# Fitting a nanobody to a DUF1573 domain

One lysine stands out on the target, a DUF1573 domain-containing protein from Flavobacteriales: the starting nanobody's CDR1, CDR2 and framework all converge on it.

Target: MKYLFIALVALLVTSCGDDAAQAEVGDRTTMEVKRVYNAGTVVKGENIRAEFKVKNTGDKPLVIADVKPSCSCTVGDFPKEPIAPGEIGVIIANVDTDKVNGSRVDKKVTVLANTTPRTLTLKIKGTIVSK

Starting nanobody: QVQLQESGGGLVQSGGSLRLSCAASRNISSINRMGWYRQAPGNQRELVASITGSGNINYVDSVKGRFTISRDIAENTVYLQMNSLNPEDTAVYYCKGLQLTEEPLLIYWGKGTQVTVSS

This is the structural model for those sequences.
Amino acid sequence: MKYLFIALVALLVTSCGDDAAQAEVGDRTTMEVKRVYNAGTVVKGENIRAEFKVKNTGDKPLVIADVKPSCSCTVGDFPKEPIAPGEIGVIIANVDTDKVNGSRVDKKVTVLANTTPRTLTLKIKGTIVSK
Amino acid sequence: QVQLQESGGGLVQSGGSLRLSCAASRNISSINRMGWYRQAPGNQRELVASITGSGNINYVDSVKGRFTISRDIAENTVYLQMNSLNPEDTAVYYCKGLQLTEEPLLIYWGKGTQVTVSS
């Protein structure tokens, strides 16, 4: 009686998958985004706030794992939760034009997602003028 | 496969501090995003803080200024420093890792660590 009860408890503990397989496998999907943000003409020292609207065009959740900016560019925000099929998420990137050499903005943002290919390059373009 | 193990939970008085640790079984430099989630009884699991491979950090509004997420690549560990704790922070805290491989997206969860904040 006691040993049978203990064995059942031990089996229940070992059959709980929390220890062995915490990994969830996600499927791939597709995304659509206008890949170039044109900031136009900006005054030196002003911030460029680029919005990239990312639509999940597939039938599986879209997961953005990371967004990596180039030099002098920062990521302001990106969706942390999966984007449902047909839904739109927004990636925000910022360029401090005081830190751009010369008068041309040409910055890259690399998006890592569950798509094929896994990386997508976004660009921020513009022209800097003095006051 | 990556295994995540939380530690550092416990019972603390209101206003106190705790430091949670999430030790990974493999090099965390290959994990694209790591974070802390929490779940109070009867509630859904909610994001608390996240940090990405590129250094992007995010906090839920209710913990901004009180909690700090960080990571130590050499120690394969992600930390959550929790200051100015209040009873509403009482929950099981879970570590999450998100790894984008060539084929599958892999999501790792720890088993959780209990944090209890007394009045």

That lysine is target Lys80. Nearby, CDR2 hydrogen-bonds to target Asp66, while CDR3 covers target Val63 and Ala65 and pairs with the target backbone at Glu24 and Gly26. Numbering is sequential along each chain and follows no antibody scheme.

All structures and binding outcomes here are computed, and none has been tested experimentally. Each binder mutant is built on and compared with the incumbent, the best design so far.

## The CDR3 contact surface and CDR1

Binder Ile107 pairs its backbone with target Glu24. Ile107Phe would impair recognition of the target. True?

Prediction: Not true; modelled recognition stays about steady. Phenylalanine keeps the backbone bond and rests against target Glu24 and Val63, but the added contact brings no evident benefit. The starting design remains the incumbent.

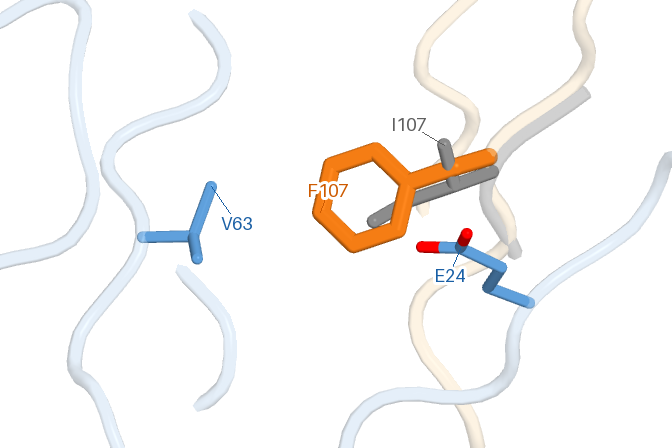
Ile107Phe beside target Glu24 and Val63, with the old side chain gray, the new one orange and target residues blue. The close-ups each come from a single predicted structure, whose polar contacts are dashed; a bond that most other predictions lack is treated as absent in the text.

Binder Arg33 hydrogen-bonds to the backbone of target Ile64 and Lys80. Binder Leu105 pairs with target Gly26 and lies against Val63 and Asn114. What does Arg33Gly+Leu105Lys do to complex formation?

Prediction: Complex formation is predicted to be strongly disfavoured. Glycine makes no lasting contact, lysine only grazes target Val25, and the nanobody shifts, losing its backbone bond to target Glu24. Removing the arginine's bonds or bringing a charge to a partly nonpolar surface could each be responsible.

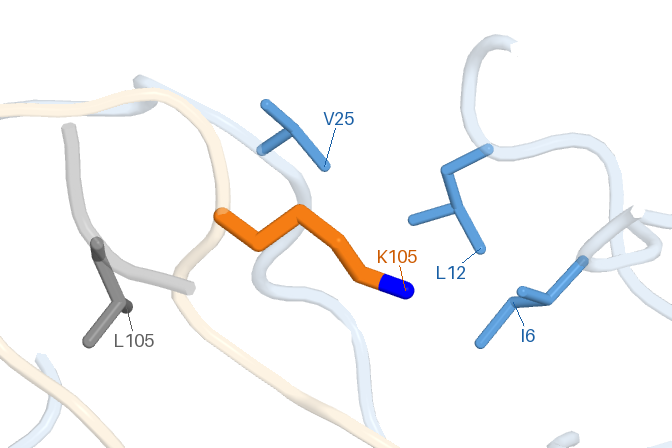
Leu105Lys with target Ile6, Leu12 and Val25, the old binder superimposed on the new pose.

Binder Leu100 touches target Ala65, Leu112, Ala113 and Asn114, next to the surface under binder Leu105. Is Leu100Ile+Leu105Phe an improvement over the incumbent?

Prediction: Yes, a predicted improvement, and both mutations carry forward. Isoleucine keeps those contacts and adds packing against target Arg118, while phenylalanine retains target Gly26, Val63 and Asn114. The new hydrophobic shapes may fit more closely, though neither can be credited alone.

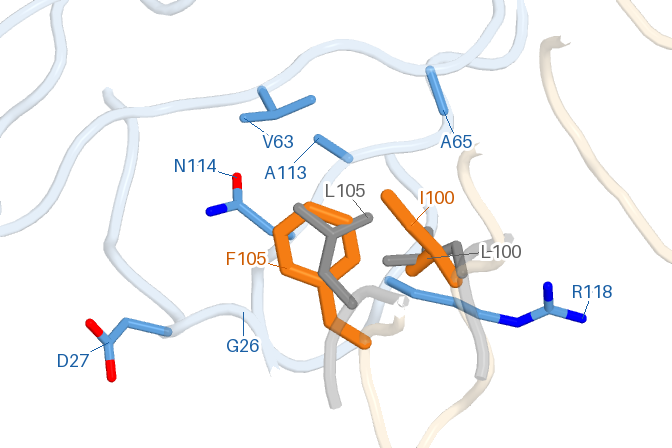
Leu100Ile+Leu105Phe among target Gly26, Val63, Ala65, Asn114 and Arg118.

Binder Leu98 rests on target Ala65, and binder Ile107 pairs with target Glu24. Before Leu98Asn+Ile107Leu goes on an order sheet, does it hurt binding?

Prediction: Yes, predicted binding suffers badly. Leucine preserves the backbone bond, but asparagine merely brushes target Val63. A polar amide on a nonpolar patch is the likelier culprit, although the pair leaves that unproven.

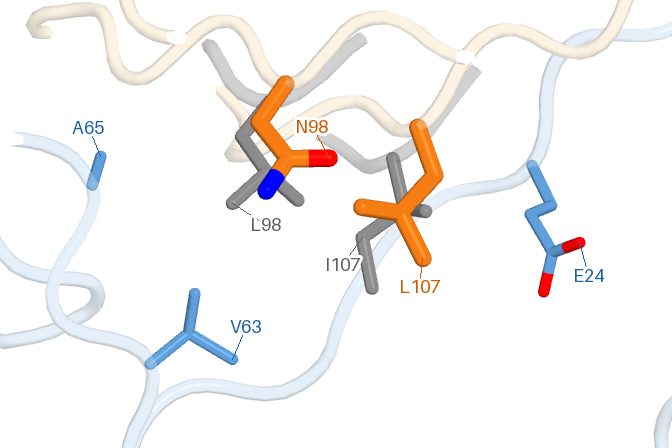
Leu98Asn+Ile107Leu with target Glu24, Val63 and Ala65.

Binder Asn32 touches target Leu112, and binder Glu103 has only faint contact with target Arg28. Would Asn32Tyr+Glu103Gln count as affinity-maturing?

Prediction: No, it erodes predicted affinity. Tyrosine still touches target Leu112 and adds a hydrogen bond to Arg118, while glutamine stays at the fringe of target Arg28. These contacts do not explain the decline; losing a negative charge near an arginine may contribute.

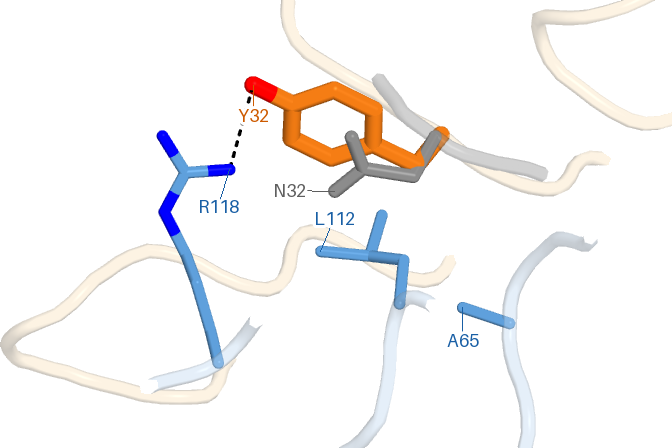
Asn32Tyr near target Ala65, Leu112 and Arg118.

## Around target Lys80 and Ala65

Binder Asn58, in CDR2, lies against target Lys80. Would Asn58Tyr disrupt binding?

Prediction: No, it is expected to enhance binding, and it joins the incumbent. Tyrosine meets the same lysine, plausibly offering a broader surface to its long aliphatic chain. A salt bridge also reappears between binder Lys111 and target Asp19, so the gain may not be wholly local.

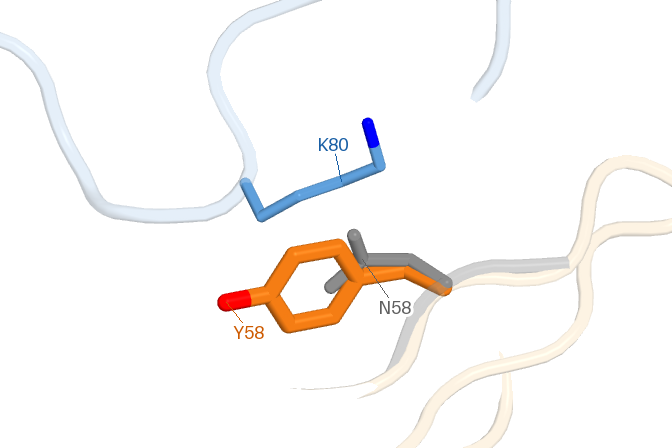
Asn58Tyr beside target Lys80.

Binder Ile100 contacts target Ala65, Ala113, Asn114 and Arg118. Ile100Phe would impair recognition. True?

Prediction: True, modelled recognition is impaired. The ring reaches target Val63 and Leu112 and the backbone still bonds to Arg118, but both it and binder Glu102 stop packing against that arginine. The salt bridge to target Asp19 also disappears. A compact aliphatic side chain seems to fit better here.

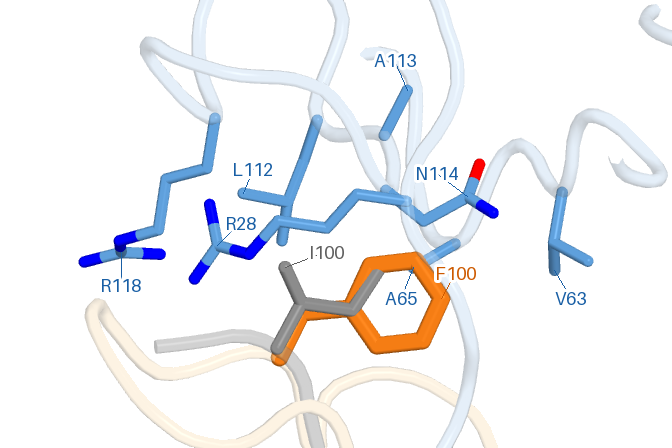
Ile100Phe among target Val63, Ala65, Leu112, Ala113, Asn114 and Arg118.

Binder Leu98 covers target Ala65. How does Leu98Ala affect complex formation?

Prediction: Complex formation is predicted to be heavily disfavoured. Alanine holds no stable contact with the target. Together with the earlier asparagine mutant, this suggests that the position needs enough hydrocarbon to reach the target's small nonpolar side chains.

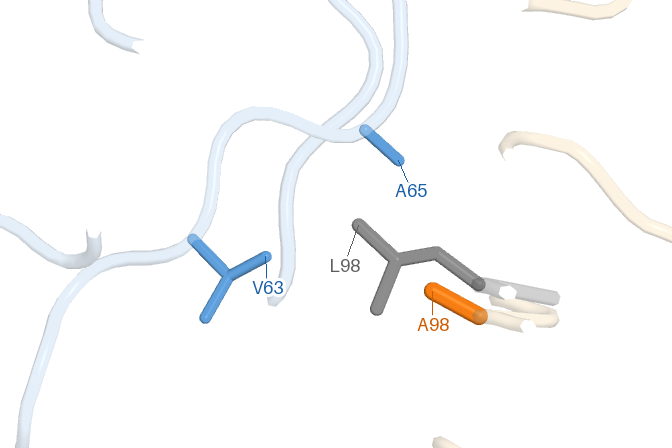
Leu98Ala opposite target Val63 and Ala65.

Binder Arg33 bonds to the backbone of target Ile64 and Lys80 and leans on Ala65 and Lys80. Binder Ile107 pairs with target Glu24. Is Arg33Lys+Ile107Ala an improvement?

Prediction: No, it is a large step backward in predicted binding. Alanine keeps its backbone bond, but lysine retains only the bond to target Lys80. Arginine's branched guanidinium can probably bridge backbone carbonyls that a single amine cannot, though the smaller side chain at binder position 107 may share the blame.

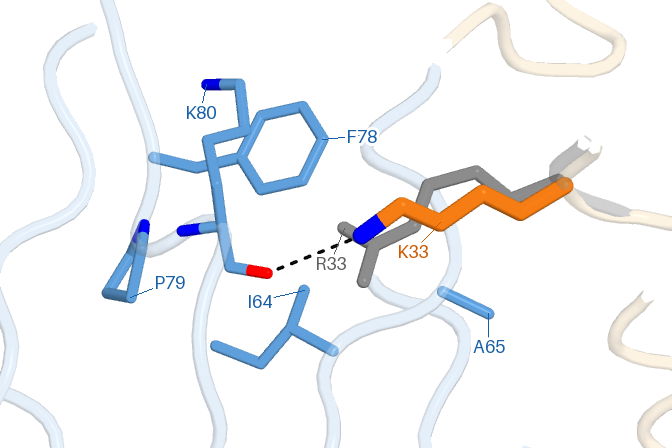
Arg33Lys with target Ile64, Ala65, Phe78, Pro79 and Lys80.

## Target Asp66 and the paired strand

Binder Thr52 hydrogen-bonds to target Asp66, and binder Phe105 sits on target Gly26, Val63 and Asn114. Before anyone orders Thr52Ile+Phe105Tyr, does it hurt binding?

Prediction: Yes, computed binding suffers greatly. Isoleucine touches target Asp66, Phe78 and Lys80 but has no hydroxyl to donate a bond, and binder Gly53 and Ser54 lose their backbone bonds to Asp66. Tyrosine trades target Val63 for Asp27. Either the weakened polar network or the lost hydrophobic contact could account for the drop.

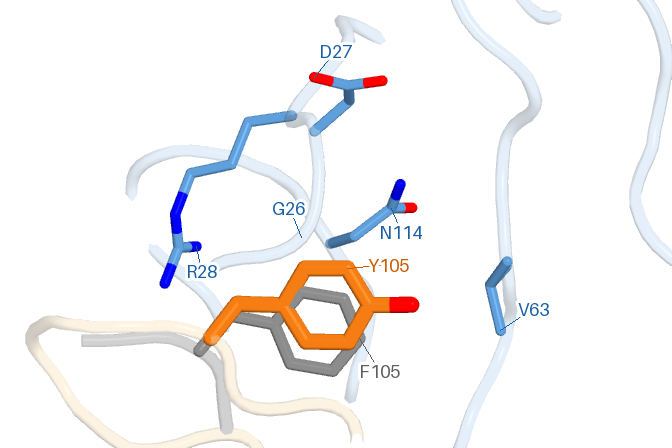
Phe105Tyr among target Gly26, Asp27, Arg28, Val63 and Asn114.

Binder Thr101 and Ile107 bond through their backbones to target Arg28 and Glu24, respectively. Would Thr101Ser+Ile107Pro mature affinity?

Prediction: No, affinity is expected to erode. Both bonds vanish, leaving serine skimming target Arg118 and proline against target Ala21. Proline lacks an amide hydrogen and restricts the backbone, which likely spoils strand pairing, although serine's part is not isolated.

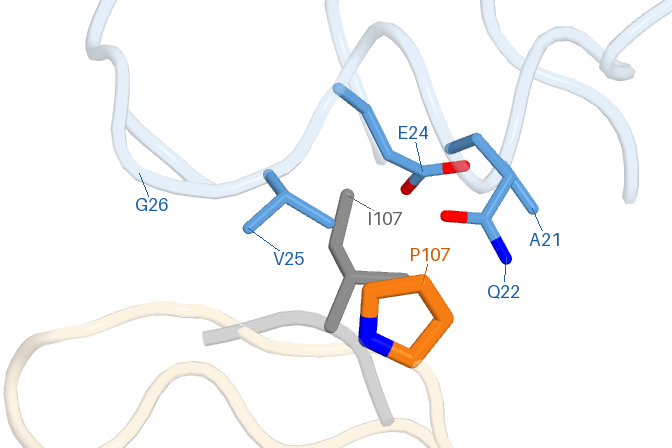
Ile107Pro alongside target Ala21, Gln22, Glu24, Val25 and Gly26.

Binder Thr52 both touches and hydrogen-bonds to target Asp66. Would Thr52Tyr disrupt binding?

Prediction: Yes, modelled binding is disrupted. The ring spreads over target Ala65, Asp66, Phe78 and Lys80 without keeping the hydrogen bond. Binder Arg33 loses its packing and its bond to target Ile64, suggesting that bulk here crowds a useful neighbour.

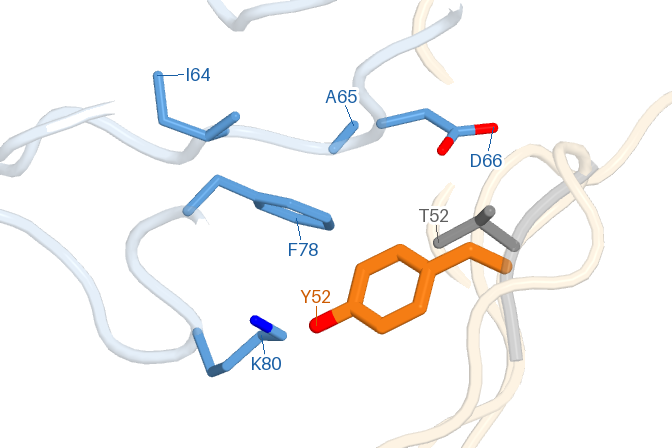
Thr52Tyr with target Ile64, Ala65, Asp66, Phe78 and Lys80.

## The CDR3 bend and neighbouring contacts

Binder Pro104 makes only glancing contact with target Arg28. Pro104Gly would impair recognition. True?

Prediction: Not true; recognition is predicted to improve, and this mutant becomes the incumbent. Glycine itself has little contact, but binder Glu103 now pairs its backbone with target Arg28 as binder Thr101 lets go. Binder Leu98 and Ile107 gain packing on target Val63 and Glu24, respectively. A freer backbone probably helps the loop settle.

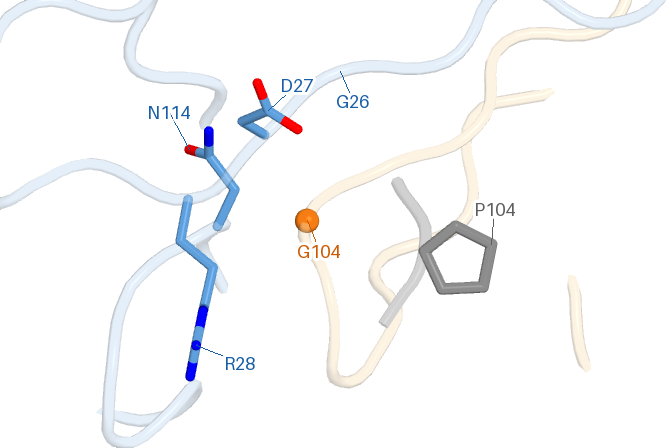
Pro104Gly near target Gly26, Asp27, Arg28 and Asn114, the old binder superimposed on the new pose.

Binder Asn32 touches target Leu112, while binder Gly104 lightly brushes target Gly26, Asp27, Arg28 and Asn114. What does Asn32Ile+Gly104Tyr do to complex formation?

Prediction: Complex formation is predicted to be disfavoured. Isoleucine adds contact with target Ala65, and tyrosine's backbone bonds to target Arg28. However, binder Ile100 loses target Ala65 and Leu112, and binder Leu98 loses target Val63. Competition for that patch or reduced loop flexibility may be the cause.

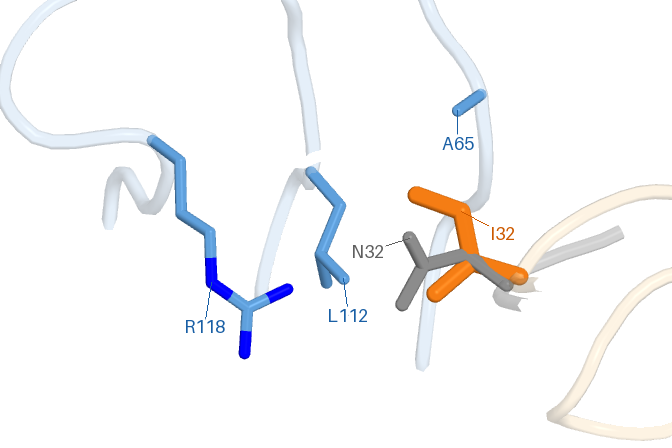
Asn32Ile near target Ala65, Leu112 and Arg118.

Binder Thr52 hydrogen-bonds to target Asp66, which binder Gly53 now scarcely reaches. Is Thr52Asn+Gly53Lys an improvement over the incumbent?

Prediction: No, it is a predicted step backward. Asparagine keeps a bond to target Asp66, lysine hardly engages it, and binder Asn56 loses target Phe78. These modest contact changes offer no clear explanation.

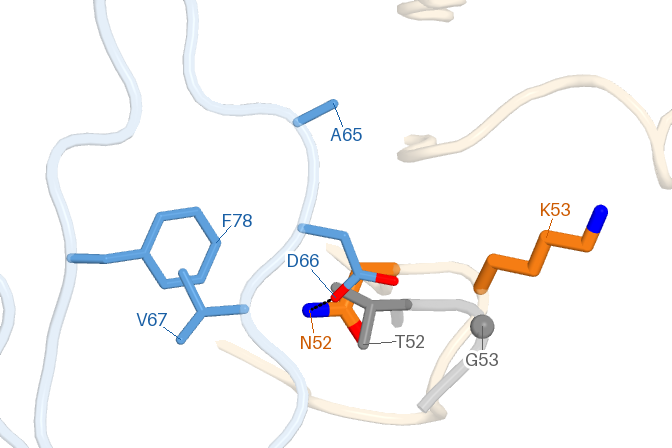
Thr52Asn+Gly53Lys with target Ala65, Asp66, Val67 and Phe78.

Binder Leu98 now rests on target Val63 and Ala65. Before Leu98Ile goes on the order sheet, does it hurt binding?

Prediction: No, it is computed to be essentially neutral, and the incumbent stays. Isoleucine touches both residues more lightly, while binder Arg33 regains target Ala65. Preserving hydrophobic bulk appears to matter more than the exact branching.

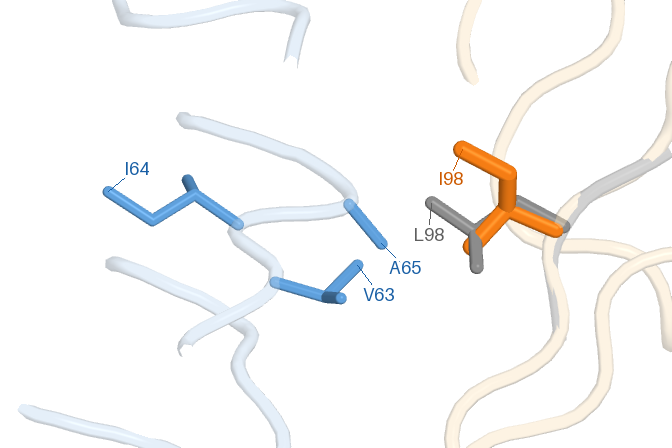
Leu98Ile opposite target Val63, Ile64 and Ala65.

## The interface as a whole

The best design overall carries Asn58Tyr+Leu100Ile+Pro104Gly+Leu105Phe and is predicted to bind far better than the starting nanobody.

Final nanobody: QVQLQESGGGLVQSGGSLRLSCAASRNISSINRMGWYRQAPGNQRELVASITGSGNIYYVDSVKGRFTISRDIAENTVYLQMNSLNPEDTAVYYCKGLQITEEGFLIYWGKGTQVTVSS

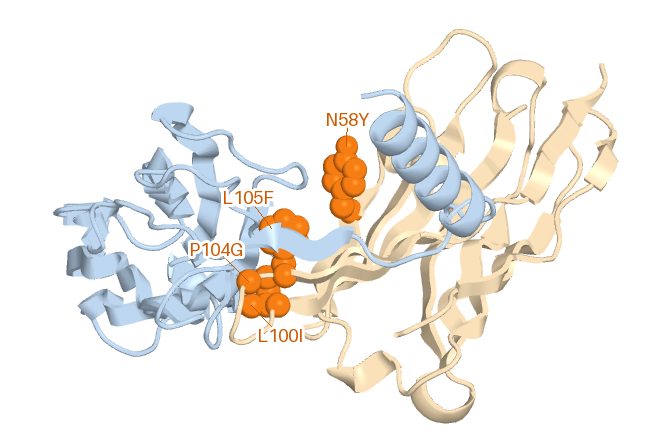
The final complex, with the target pale blue, the binder pale orange and side chains that differ from the start as orange spheres.

The predictions favour a binder that covers target Val63, Ala65 and their surroundings with well-sized hydrophobic side chains: leucine or isoleucine at binder position 98, and Ile100 together with Phe105. They also favour glycine at binder position 104 and a CDR3 backbone free to pair with target Glu24, Gly26 and Arg28. Binder position 107 accepts isoleucine or phenylalanine.

In the other loops, they favour binder Arg33 bridging the backbone of target Ile64 and Lys80, binder Tyr58 against that lysine, and the small hydroxyl side chains of binder Thr52 and Ser54 at target Asp66.

Single mutants argue against shrinking binder position 98 or placing an aromatic ring at 52 or 100. Paired mutations warn, less conclusively, against replacing binder Arg33, adding polarity at 98 or 105, enlarging 32, or putting proline at 107. Extra contacts alone do not ensure better predicted binding, especially when they displace existing hydrogen bonds or packing.